Designing a nanobody against a YbjN domain-containing protein

The target is a YbjN domain-containing protein from the TACK group, possibly a single domain of it.

Target sequence: MLSEDLVKKVKDILDGMNVRYEEGKVKDATFLISLWRTDKWDELEIDIVISPGNLVVLFSTLPVSSEGRENWLLNKNWDYNFAHFATDISGNVIVVSNIRGEDVSEELMRLSLASIIRAADDLKEAIEEESGNTIR

Starting nanobody, numbered sequentially along the chain: QVQLQESGGGLVQAGGSLRLSCAASAANLDNLYMGWYRQAPGKERAAAAAALGNGSTFAADSVKGRFTISRDNAKNTVYLQMNSLKPEDTAVYYCAARFYSNPGYSYWGQGTQVTVSS

Structure prediction before any mutation:
Amino acid sequence: MLSEDLVKKVKDILDGMNVRYEEGKVKDATFLISLWRTDKWDELEIDIVISPGNLVVLFSTLPVSSEGRENWLLNKNWDYNFAHFATDISGNVIVVSNIRGEDVSEELMRLSLASIIRAADDLKEAIEEESGNTIR
Amino acid sequence: QVQLQESGGGLVQAGGSLRLSCAASAANLDNLYMGWYRQAPGKERAAAAAALGNGSTFAADSVKGRFTISRDNAKNTVYLQMNSLKPEDTAVYYCAARFYSNPGYSYWGQGTQVTVSS
């Protein structure tokens, strides 16, 4: 599949889902930047990168350090079928989903986005419970 | 590897303006998505504006029309012009840079404080 065809397919899917995004390019890759309101996040950034190598990467970099929660993150990766926790080089937690371009479909995009949102919400809920923000 | 240096923060009265700068030590800005994030007291760090390699820009709804991002590839620098500042804009402002090929390669500056007094 030509890279331009893959970009169009991804954008058509997002448009059909009524997802707002901003588009830009960095070298040969297309970036789609979307902001989401979830149960736990007023504004969750999910980036979608479409590369010439027939790969679509969906990810969110969270403002949460991975330090001291590595085992929790690794164990939680059993909970998500279409995304996983990782870390960036700065130690931030990221949630990543990779889709081969030939496999892109509305159904798979929905599953990937839902998994990212679920993982991000679970992490924030865990942090809130650690801080004792809920008093009964 | 990549180091980001923010400057231009400070104390300003509501309605005023500031211009933030972020200089990157990276060799080639064309490979970088660069943006500004901010963290207000008691809040999570959130996106404010981004400049993409093709010259397109993005601004979050809360600052649209007031903040303008620009980049100077010759100087490996991005700027955030902040106009009509409000007390709600008080935050630590962070510059971030990301390589398009790997989401694990995200670099962050140390942050610069912006305080908007009423």
């Amino acid at each position: 599949m030509l890279s331009e065809d893959l970009v169009k397919k991804v954008k058509d899917i997002l448009d059909g889902m009524n997802v707002r995004y901003e588009e830009g390019k960095v070298k040969d890759a297309t970036f789609l930047i979307s902001l989401w309101r979830t149960d736990k996040w007023d504004e969750l950034e999910i980036d979608i990168v479409i590369s010439p190598g027939n790969l679509v990467v969906l990810f969110s970099t969270l403002p949460v350090s991975s330090e001291g929660r590595e085992n929790w993150l690794l164990n939680k990766n059993w909970d998500y079928n279409f995304a996983h926790f990782a870390t960036d080089i700065s130690g931030n937690v990221i949630v990543v989903s990779n889709i081969r371009g030939e496999d892109v479909s509305e159904e798979l995009m929905r599953l990937s986005l839902a998994s990212i949102i679920r993982a991000a919400d679970d992490l924030k809920e865990a942090i809130e419970e650690e801080s004792g923000n809920t008093i009964r | 590897q990549v180091q980001l240096q923010e400057s231009g923060g400070g104390l300003v009265q509501a309605g005023g303006s500031l211009r933030l700068s972020c200089a990157a030590s990276a060799a080639n800005l064309d490979n970088l998505y660069m943006g500004w994030y901010r963290q207000a007291p008691g809040k999570e760090r959130a996106a404010a504006a981004a400049a993409l390699g093709n010259g397109s820009t993005f601004a979050a709804d809360s600052v649209k029309g007031r903040f303008t991002i620009s980049r100077d590839n010759a100087k490996n620098t991005v700027y955030l012009q902040m106009n009509s500042l409000k007390p709600e804009d008080t935050a630590v402002y962070y510059c971030a840079a990301r390589f398009y090929s790997n989401p694990g390669y995200s670099y962050w500056g140390q942050g610069t404080q912006v305080t908007v007094s009423s």

Every structure and outcome here comes from a computational prediction of the interface, and none is a laboratory measurement.

1. The first variant changes the binder's Tyr100 to Lys and Tyr105 to Phe, both in CDR3. Tyr100 lies against target Val26, Lys27, Ala29 and Phe31, while Tyr105 only grazes target Ile89. Predicted binding is weaker. Phe105 sits more firmly on Ile89, but Lys100 only brushes target Ala29, Phe31 and Val49. Losing the ring from this mostly nonpolar patch is the likelier cost, though the substitutions are not tested separately.

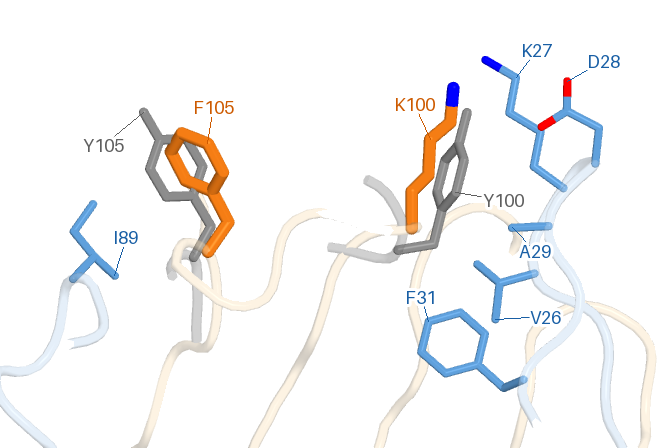
Tyr100 to Lys and Tyr105 to Phe beside target Val26, Lys27, Ala29, Phe31 and Ile89, with old side chains gray, new ones orange and target residues blue. Each close-up shows one of several predicted models, with close polar atoms joined by dashes; a bond that most other predictions lack is treated as absent in the text.

2. The binder's Leu32 goes to Val in CDR1 and Pro103 to Met in CDR3. Leu32 has slight contact with target Val26, and Pro103 rests on target Phe59 and Ile94. The variant underperforms in silico. Val32 stays just as peripheral, while Met103 keeps Phe59 and trades Ile94 for target Val49 and Val57. A long, flexible side chain may fit less well than compact proline, although Val32 could also contribute.

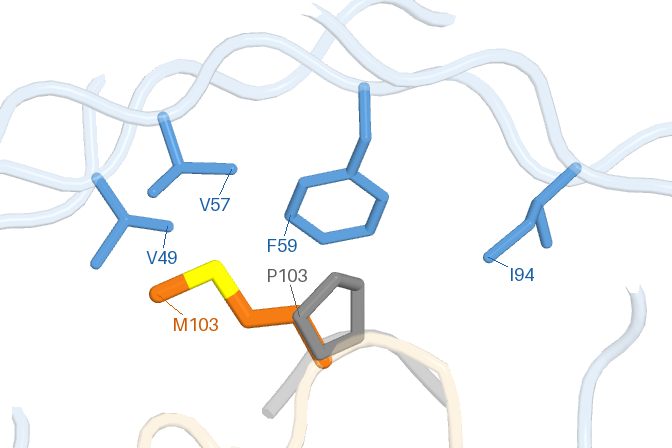
Pro103 to Met, with target Val49, Val57, Phe59 and Ile94.

3. This variant changes the binder's Asn31 to Asp in CDR1 and Arg98 to Phe in CDR3. Asn31 skims target Val26 and Lys27, and Arg98 forms salt bridges with target Glu45 and Asp47. Predicted binding is about the same, and neither substitution is kept. Asp31 pairs with Lys27, Phe98 leans on target Thr61, and the backbone of binder Ala47 gains a hydrogen bond to target Glu43. These gains may offset the arginine's lost salt bridges.

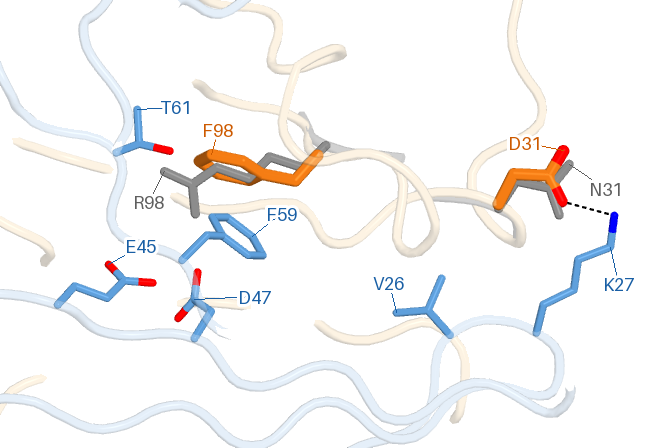
Arg98 to Phe and Asn31 to Asp, with target Val26, Lys27, Glu45, Asp47, Phe59 and Thr61.

4. The substitutions are Tyr33 to Pro in the binder's CDR1 and Gly104 to Asp in its CDR3. Tyr33 touches target Phe31 and Ile33 and hydrogen-bonds to target Glu45, while Gly104 makes a backbone hydrogen bond with the backbone of target Ile89. The modelled interaction gets far weaker. No reliable complex emerges, so there are no new contacts to read. Proline removes a long side chain and constrains the backbone, and aspartate may crowd a spot suited to glycine. Either could be responsible.

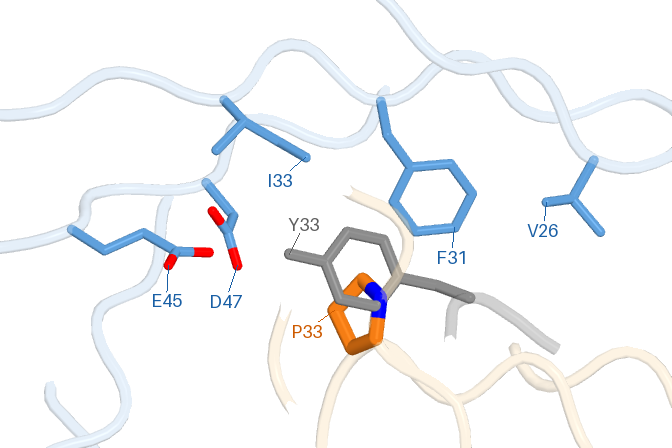
Tyr33 to Pro, with target Val26, Phe31, Ile33, Glu45 and Asp47.

5. In CDR3, the binder's Arg98 goes to His and Ser106 to His. Arg98 pairs with target Glu45 and Asp47, while Ser106 touches target Asp88 and hydrogen-bonds through its backbone to target Ser90. The predicted effect is negative. His98 lies against target Phe31 and Phe59, and His106 keeps the serine's contacts while adding a hydrogen bond to target Thr61. The salt bridges at position 98 disappear, as does one between binder Asp61 and target Arg20. The new contacts apparently do not repay these losses.

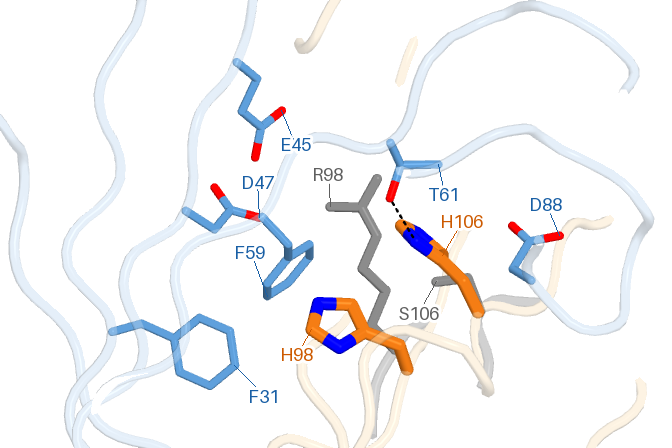
Ser106 to His and Arg98 to His, with target Phe31, Glu45, Asp47, Phe59, Thr61 and Asp88.

6. Here the binder's Asp30 goes to Phe in CDR1 and Pro103 to Val in CDR3. Asp30 lies at the fringe of target Val26 and Lys27, and Pro103 sits on target Phe59 and Ile94. This variant is expected to be a much weaker binder. The model cannot place it with confidence, so contacts offer no explanation, and this result alone cannot separate the substitutions.

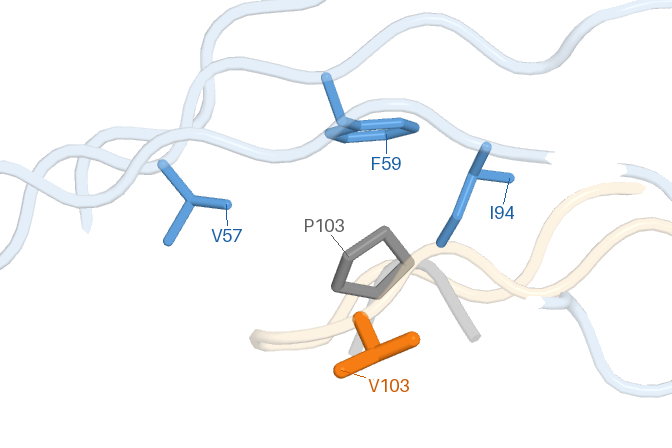
Pro103 to Val, with target Val57, Phe59 and Ile94.

7. Neighboring CDR3 residues of the binder change, Tyr105 to Leu and Ser106 to Asn. Tyr105 grazes target Ile89, and Ser106 contacts target Asp88 and Ser90. The predicted effect is neutral, and the starting nanobody remains the best design so far. Leu105 is as loosely engaged as the tyrosine. Asn106 keeps the old contacts and adds hydrogen bonds to target Thr61 and Asp88. Such bonds may bring little because they replace bonds that the same groups would make with water.

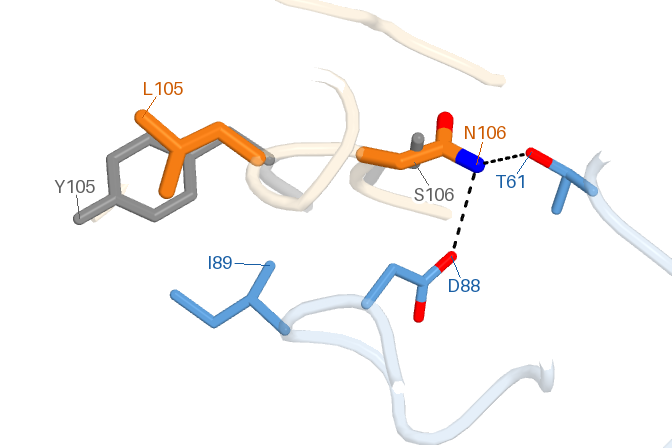
Ser106 to Asn and Tyr105 to Leu, with target Thr61, Asp88 and Ile89.

8. The binder's Tyr100 goes to Met and Pro103 to Ala. In the best design so far, Tyr100 covers target Val26, Lys27, Ala29 and Phe31, and Pro103 meets target Phe59 and Ile94. The variant underperforms badly in silico. It has no dependable docked arrangement. Removing both rings plausibly loosens CDR3's hold on the nonpolar surface, though the share of each is unknown.

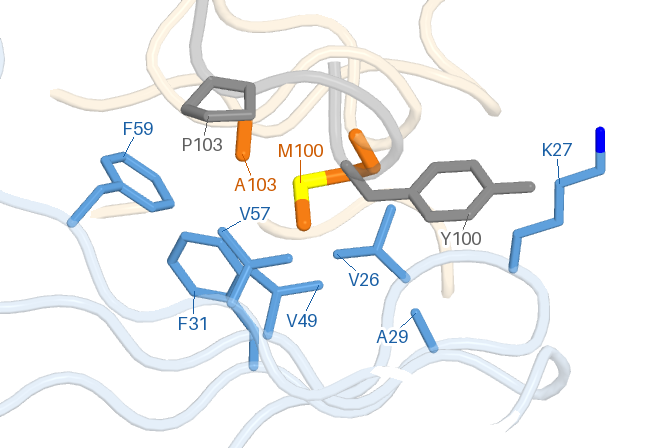
Tyr100 to Met and Pro103 to Ala, with target Val26, Lys27, Ala29, Phe31, Val49, Val57 and Phe59.

9. A single substitution changes the binder's Tyr33 to Trp. The tyrosine touches target Phe31 and Ile33 and hydrogen-bonds to target Glu45. The modelled interaction is essentially unchanged, and the substitution is not kept. Trp33 retains the nonpolar contacts but loses the bond to Glu45. Binder Arg98 gains a hydrogen bond to target Thr61, while binder Leu52 loses touch with target Ile33. There seems to be room for a larger ring, but no net reward.

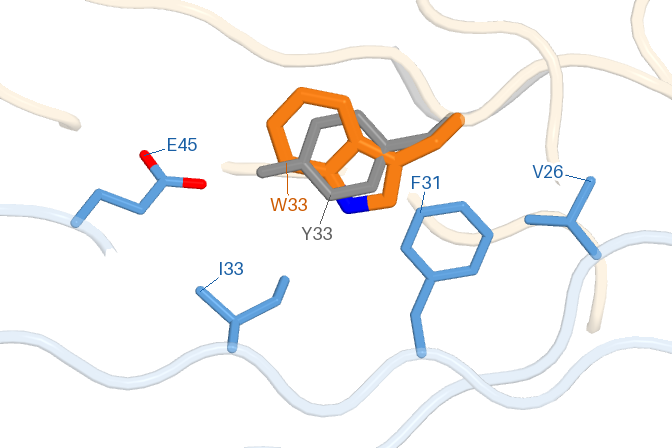
Tyr33 to Trp, with target Val26, Phe31, Ile33 and Glu45.

10. The binder's Pro103 to Val is now made alone, replacing the ring that rests on target Phe59 and Ile94. Predicted binding stays about level, and proline is retained. Val103 keeps Phe59 but loses Ile94, so a compact nonpolar substitute appears tolerable. This points to Asp30 to Phe, alone or in combination with the valine, as the cause of the large drop in variant 6.

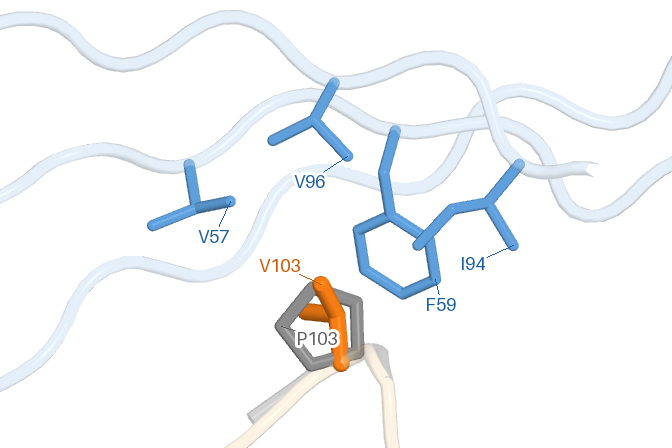
Pro103 to Val, with target Val57, Phe59, Ile94 and Val96.

11. This variant combines Pro103 to Lys with Tyr105 to Leu in the binder. The proline contacts target Phe59 and Ile94, and the tyrosine brushes target Ile89. The predicted effect is strongly negative. No trustworthy complex is found. Since Leu105 is tolerated in variant 7, the lysine is the likelier cause, as it would bring a long, charged side chain into a nonpolar site.

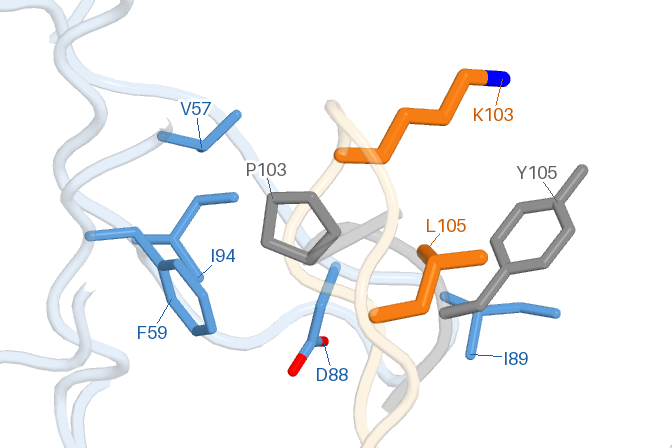
Pro103 to Lys and Tyr105 to Leu, with target Val57, Phe59, Asp88, Ile89 and Ile94.

12. The binder's Arg98 to Ser replaces the side chain that pairs with target Glu45 and Asp47. The modelled interaction gets weaker. Ser98 makes no lasting contact with the target, and binder Tyr100 loses its contact with target Lys27. Serine seems too short to offer either the arginine's charge pairing or the packing that phenylalanine supplies in variant 3.

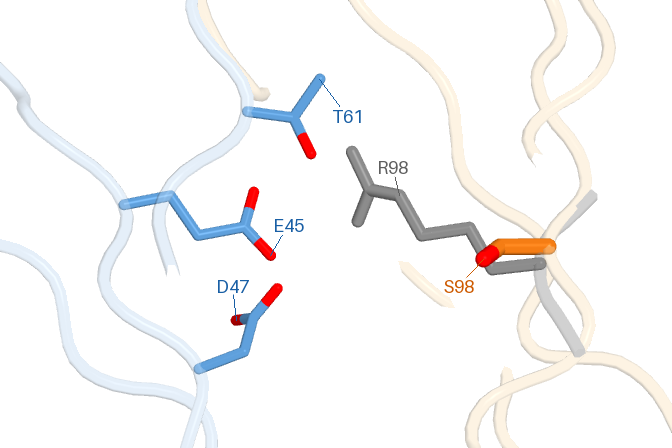
Arg98 to Ser, with target Glu45, Asp47 and Thr61.

13. The binder's Pro103 goes to Tyr, again at the spot against target Phe59 and Ile94. Predicted binding is far weaker. The model settles on no convincing placement, and this time a single substitution accounts for it. Given that valine is tolerated, the likely problem is tyrosine's bulk or its polar hydroxyl, more than the loss of proline itself.

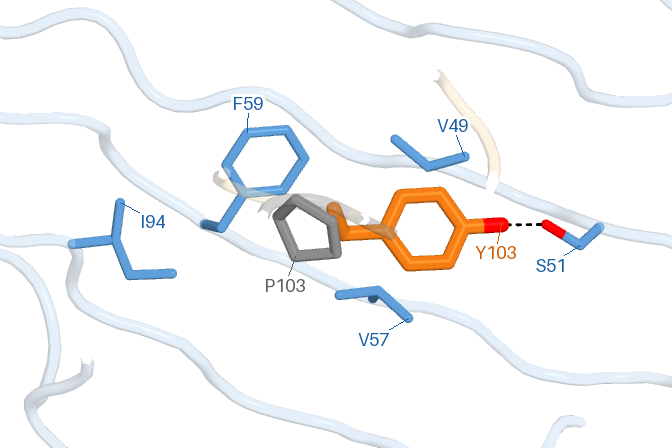
Pro103 to Tyr, with target Val49, Ser51, Val57, Phe59 and Ile94.

14. The binder's Tyr33 goes to Arg in CDR1 and Asn54 to Asp in CDR2. Tyr33 contacts target Phe31, Ile33 and Glu45, while Asn54 lies along target Gly24 and Lys25 and bonds backbone to backbone with the latter. The variant outperforms the best design so far in silico, and both substitutions are carried forward. Arg33 keeps Phe31, gives up Ile33 and forms salt bridges with target Glu45 and Asp47. Asp54 preserves the old contacts and adds a side-chain hydrogen bond to the Lys25 backbone. Binder Leu52 shifts from target Ile33 toward Lys25 and Val26. Better charge matching probably helps, although neither substitution can be credited alone.

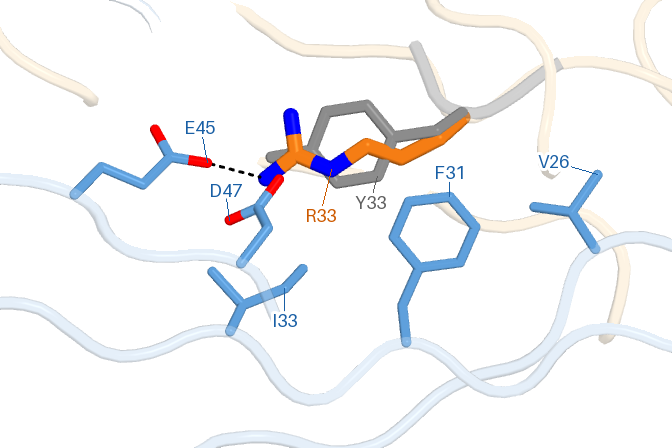
Tyr33 to Arg, with target Val26, Phe31, Ile33, Glu45 and Asp47.

15. On this new background, the binder's Leu52 goes to Phe in CDR2. The leucine touches target Gly24, Lys25, Val26 and Phe31. The modelled interaction gets stronger, and this becomes the best design so far. Phe52 gives up Lys25 but reaches target Ile33, which binder Arg33 now touches too. Binder Asp54 loses contact with target Gly24, and binder Phe58 with target Ile33. The broad ring probably fills this nonpolar surface better, helped by the room that the target's glycine leaves.

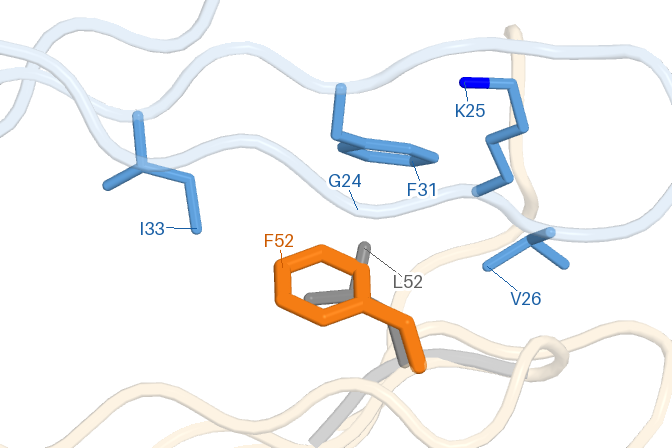
Leu52 to Phe, with target Gly24, Lys25, Val26, Phe31 and Ile33.

16. The binder's Leu32 goes to Tyr in CDR1 and Tyr107 to Thr in CDR3. Leu32 grazes target Val26, and Tyr107 rests on target Ile89. The variant is expected to be a stronger binder, and both substitutions are kept. Tyr32 remains peripheral, while Thr107 holds on to Ile89 and adds a hydrogen bond to target Ser90. Elsewhere, binder Glu44 gains contact with target Asp42, binder Asp54 regains target Gly24, and binder Phe52 trades target Val26 for Glu23. Binder Arg98 loses its salt bridge with target Asp47, and binder Ser106 leaves target Asp88. Threonine's methyl and hydroxyl seem well matched to neighboring Ile89 and Ser90, but Tyr32 or the wider rearrangement may share the credit.

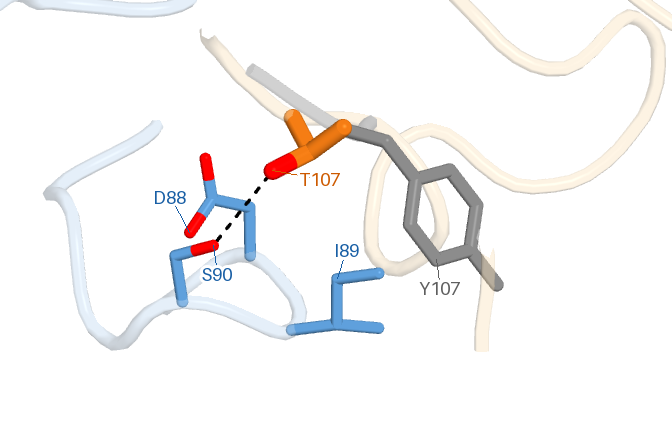
Tyr107 to Thr, with target Asp88, Ile89 and Ser90.

Variant 16 is the best design overall. It carries Leu32 to Tyr, Tyr33 to Arg, Leu52 to Phe, Asn54 to Asp and Tyr107 to Thr. Its interface is modelled with confidence, and its predicted binding is far stronger than that of the starting nanobody.

Final sequence: QVQLQESGGGLVQAGGSLRLSCAASAANLDNYRMGWYRQAPGKERAAAAAAFGDGSTFAADSVKGRFTISRDNAKNTVYLQMNSLKPEDTAVYYCAARFYSNPGYSTWGQGTQVTVSS

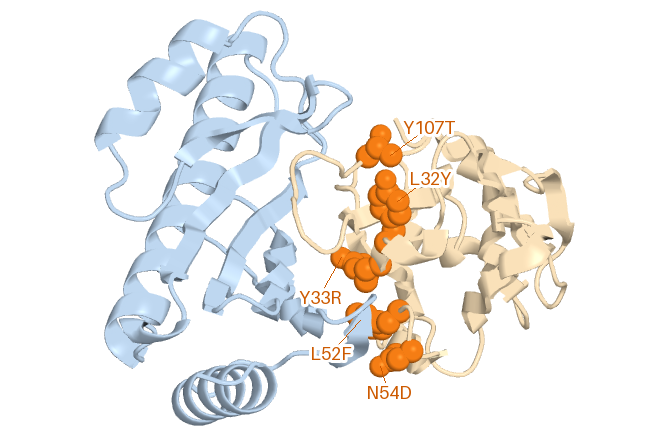
The whole final complex, with the target pale blue, the binder pale orange and the side chains that differ from the start as orange spheres.

The predictions favor a binder that covers the target's nonpolar strand surfaces and answers the acidic residues beside them. They favor aromatic rings at binder position 52, against target Gly24, Phe31 and Ile33, and at position 100, against target Val26, Ala29 and Phe31. Position 103 suits a compact nonpolar residue, proline or valine, facing target Phe59 and its neighbors. Arginine at position 33 supplies the salt bridges to target Glu45 and Asp47 in the best design, while Arg98 offers a long side chain that ends up against target Phe31, Phe59 and Thr61.

Around this core, the favored design keeps backbone hydrogen bonds from binder Gly53 and Asp54 to target Lys25, and from binder Gly104 to target Ile89, with Thr107 touching target Ile89 and bonding to Ser90. The framework also contributes, with binder Tyr37 bonding to target Glu45 and binder Glu44 pairing with target Lys124, though neither position is varied.

The clearest things to avoid, according to the predictions, are tyrosine at binder position 103 and serine at 98. Paired substitutions also argue, less firmly, against lysine or methionine at 100 and 103, phenylalanine at 30, and proline at 33 combined with aspartate at 104. Extra hydrogen bonds from position 106 bring no evident predicted gain.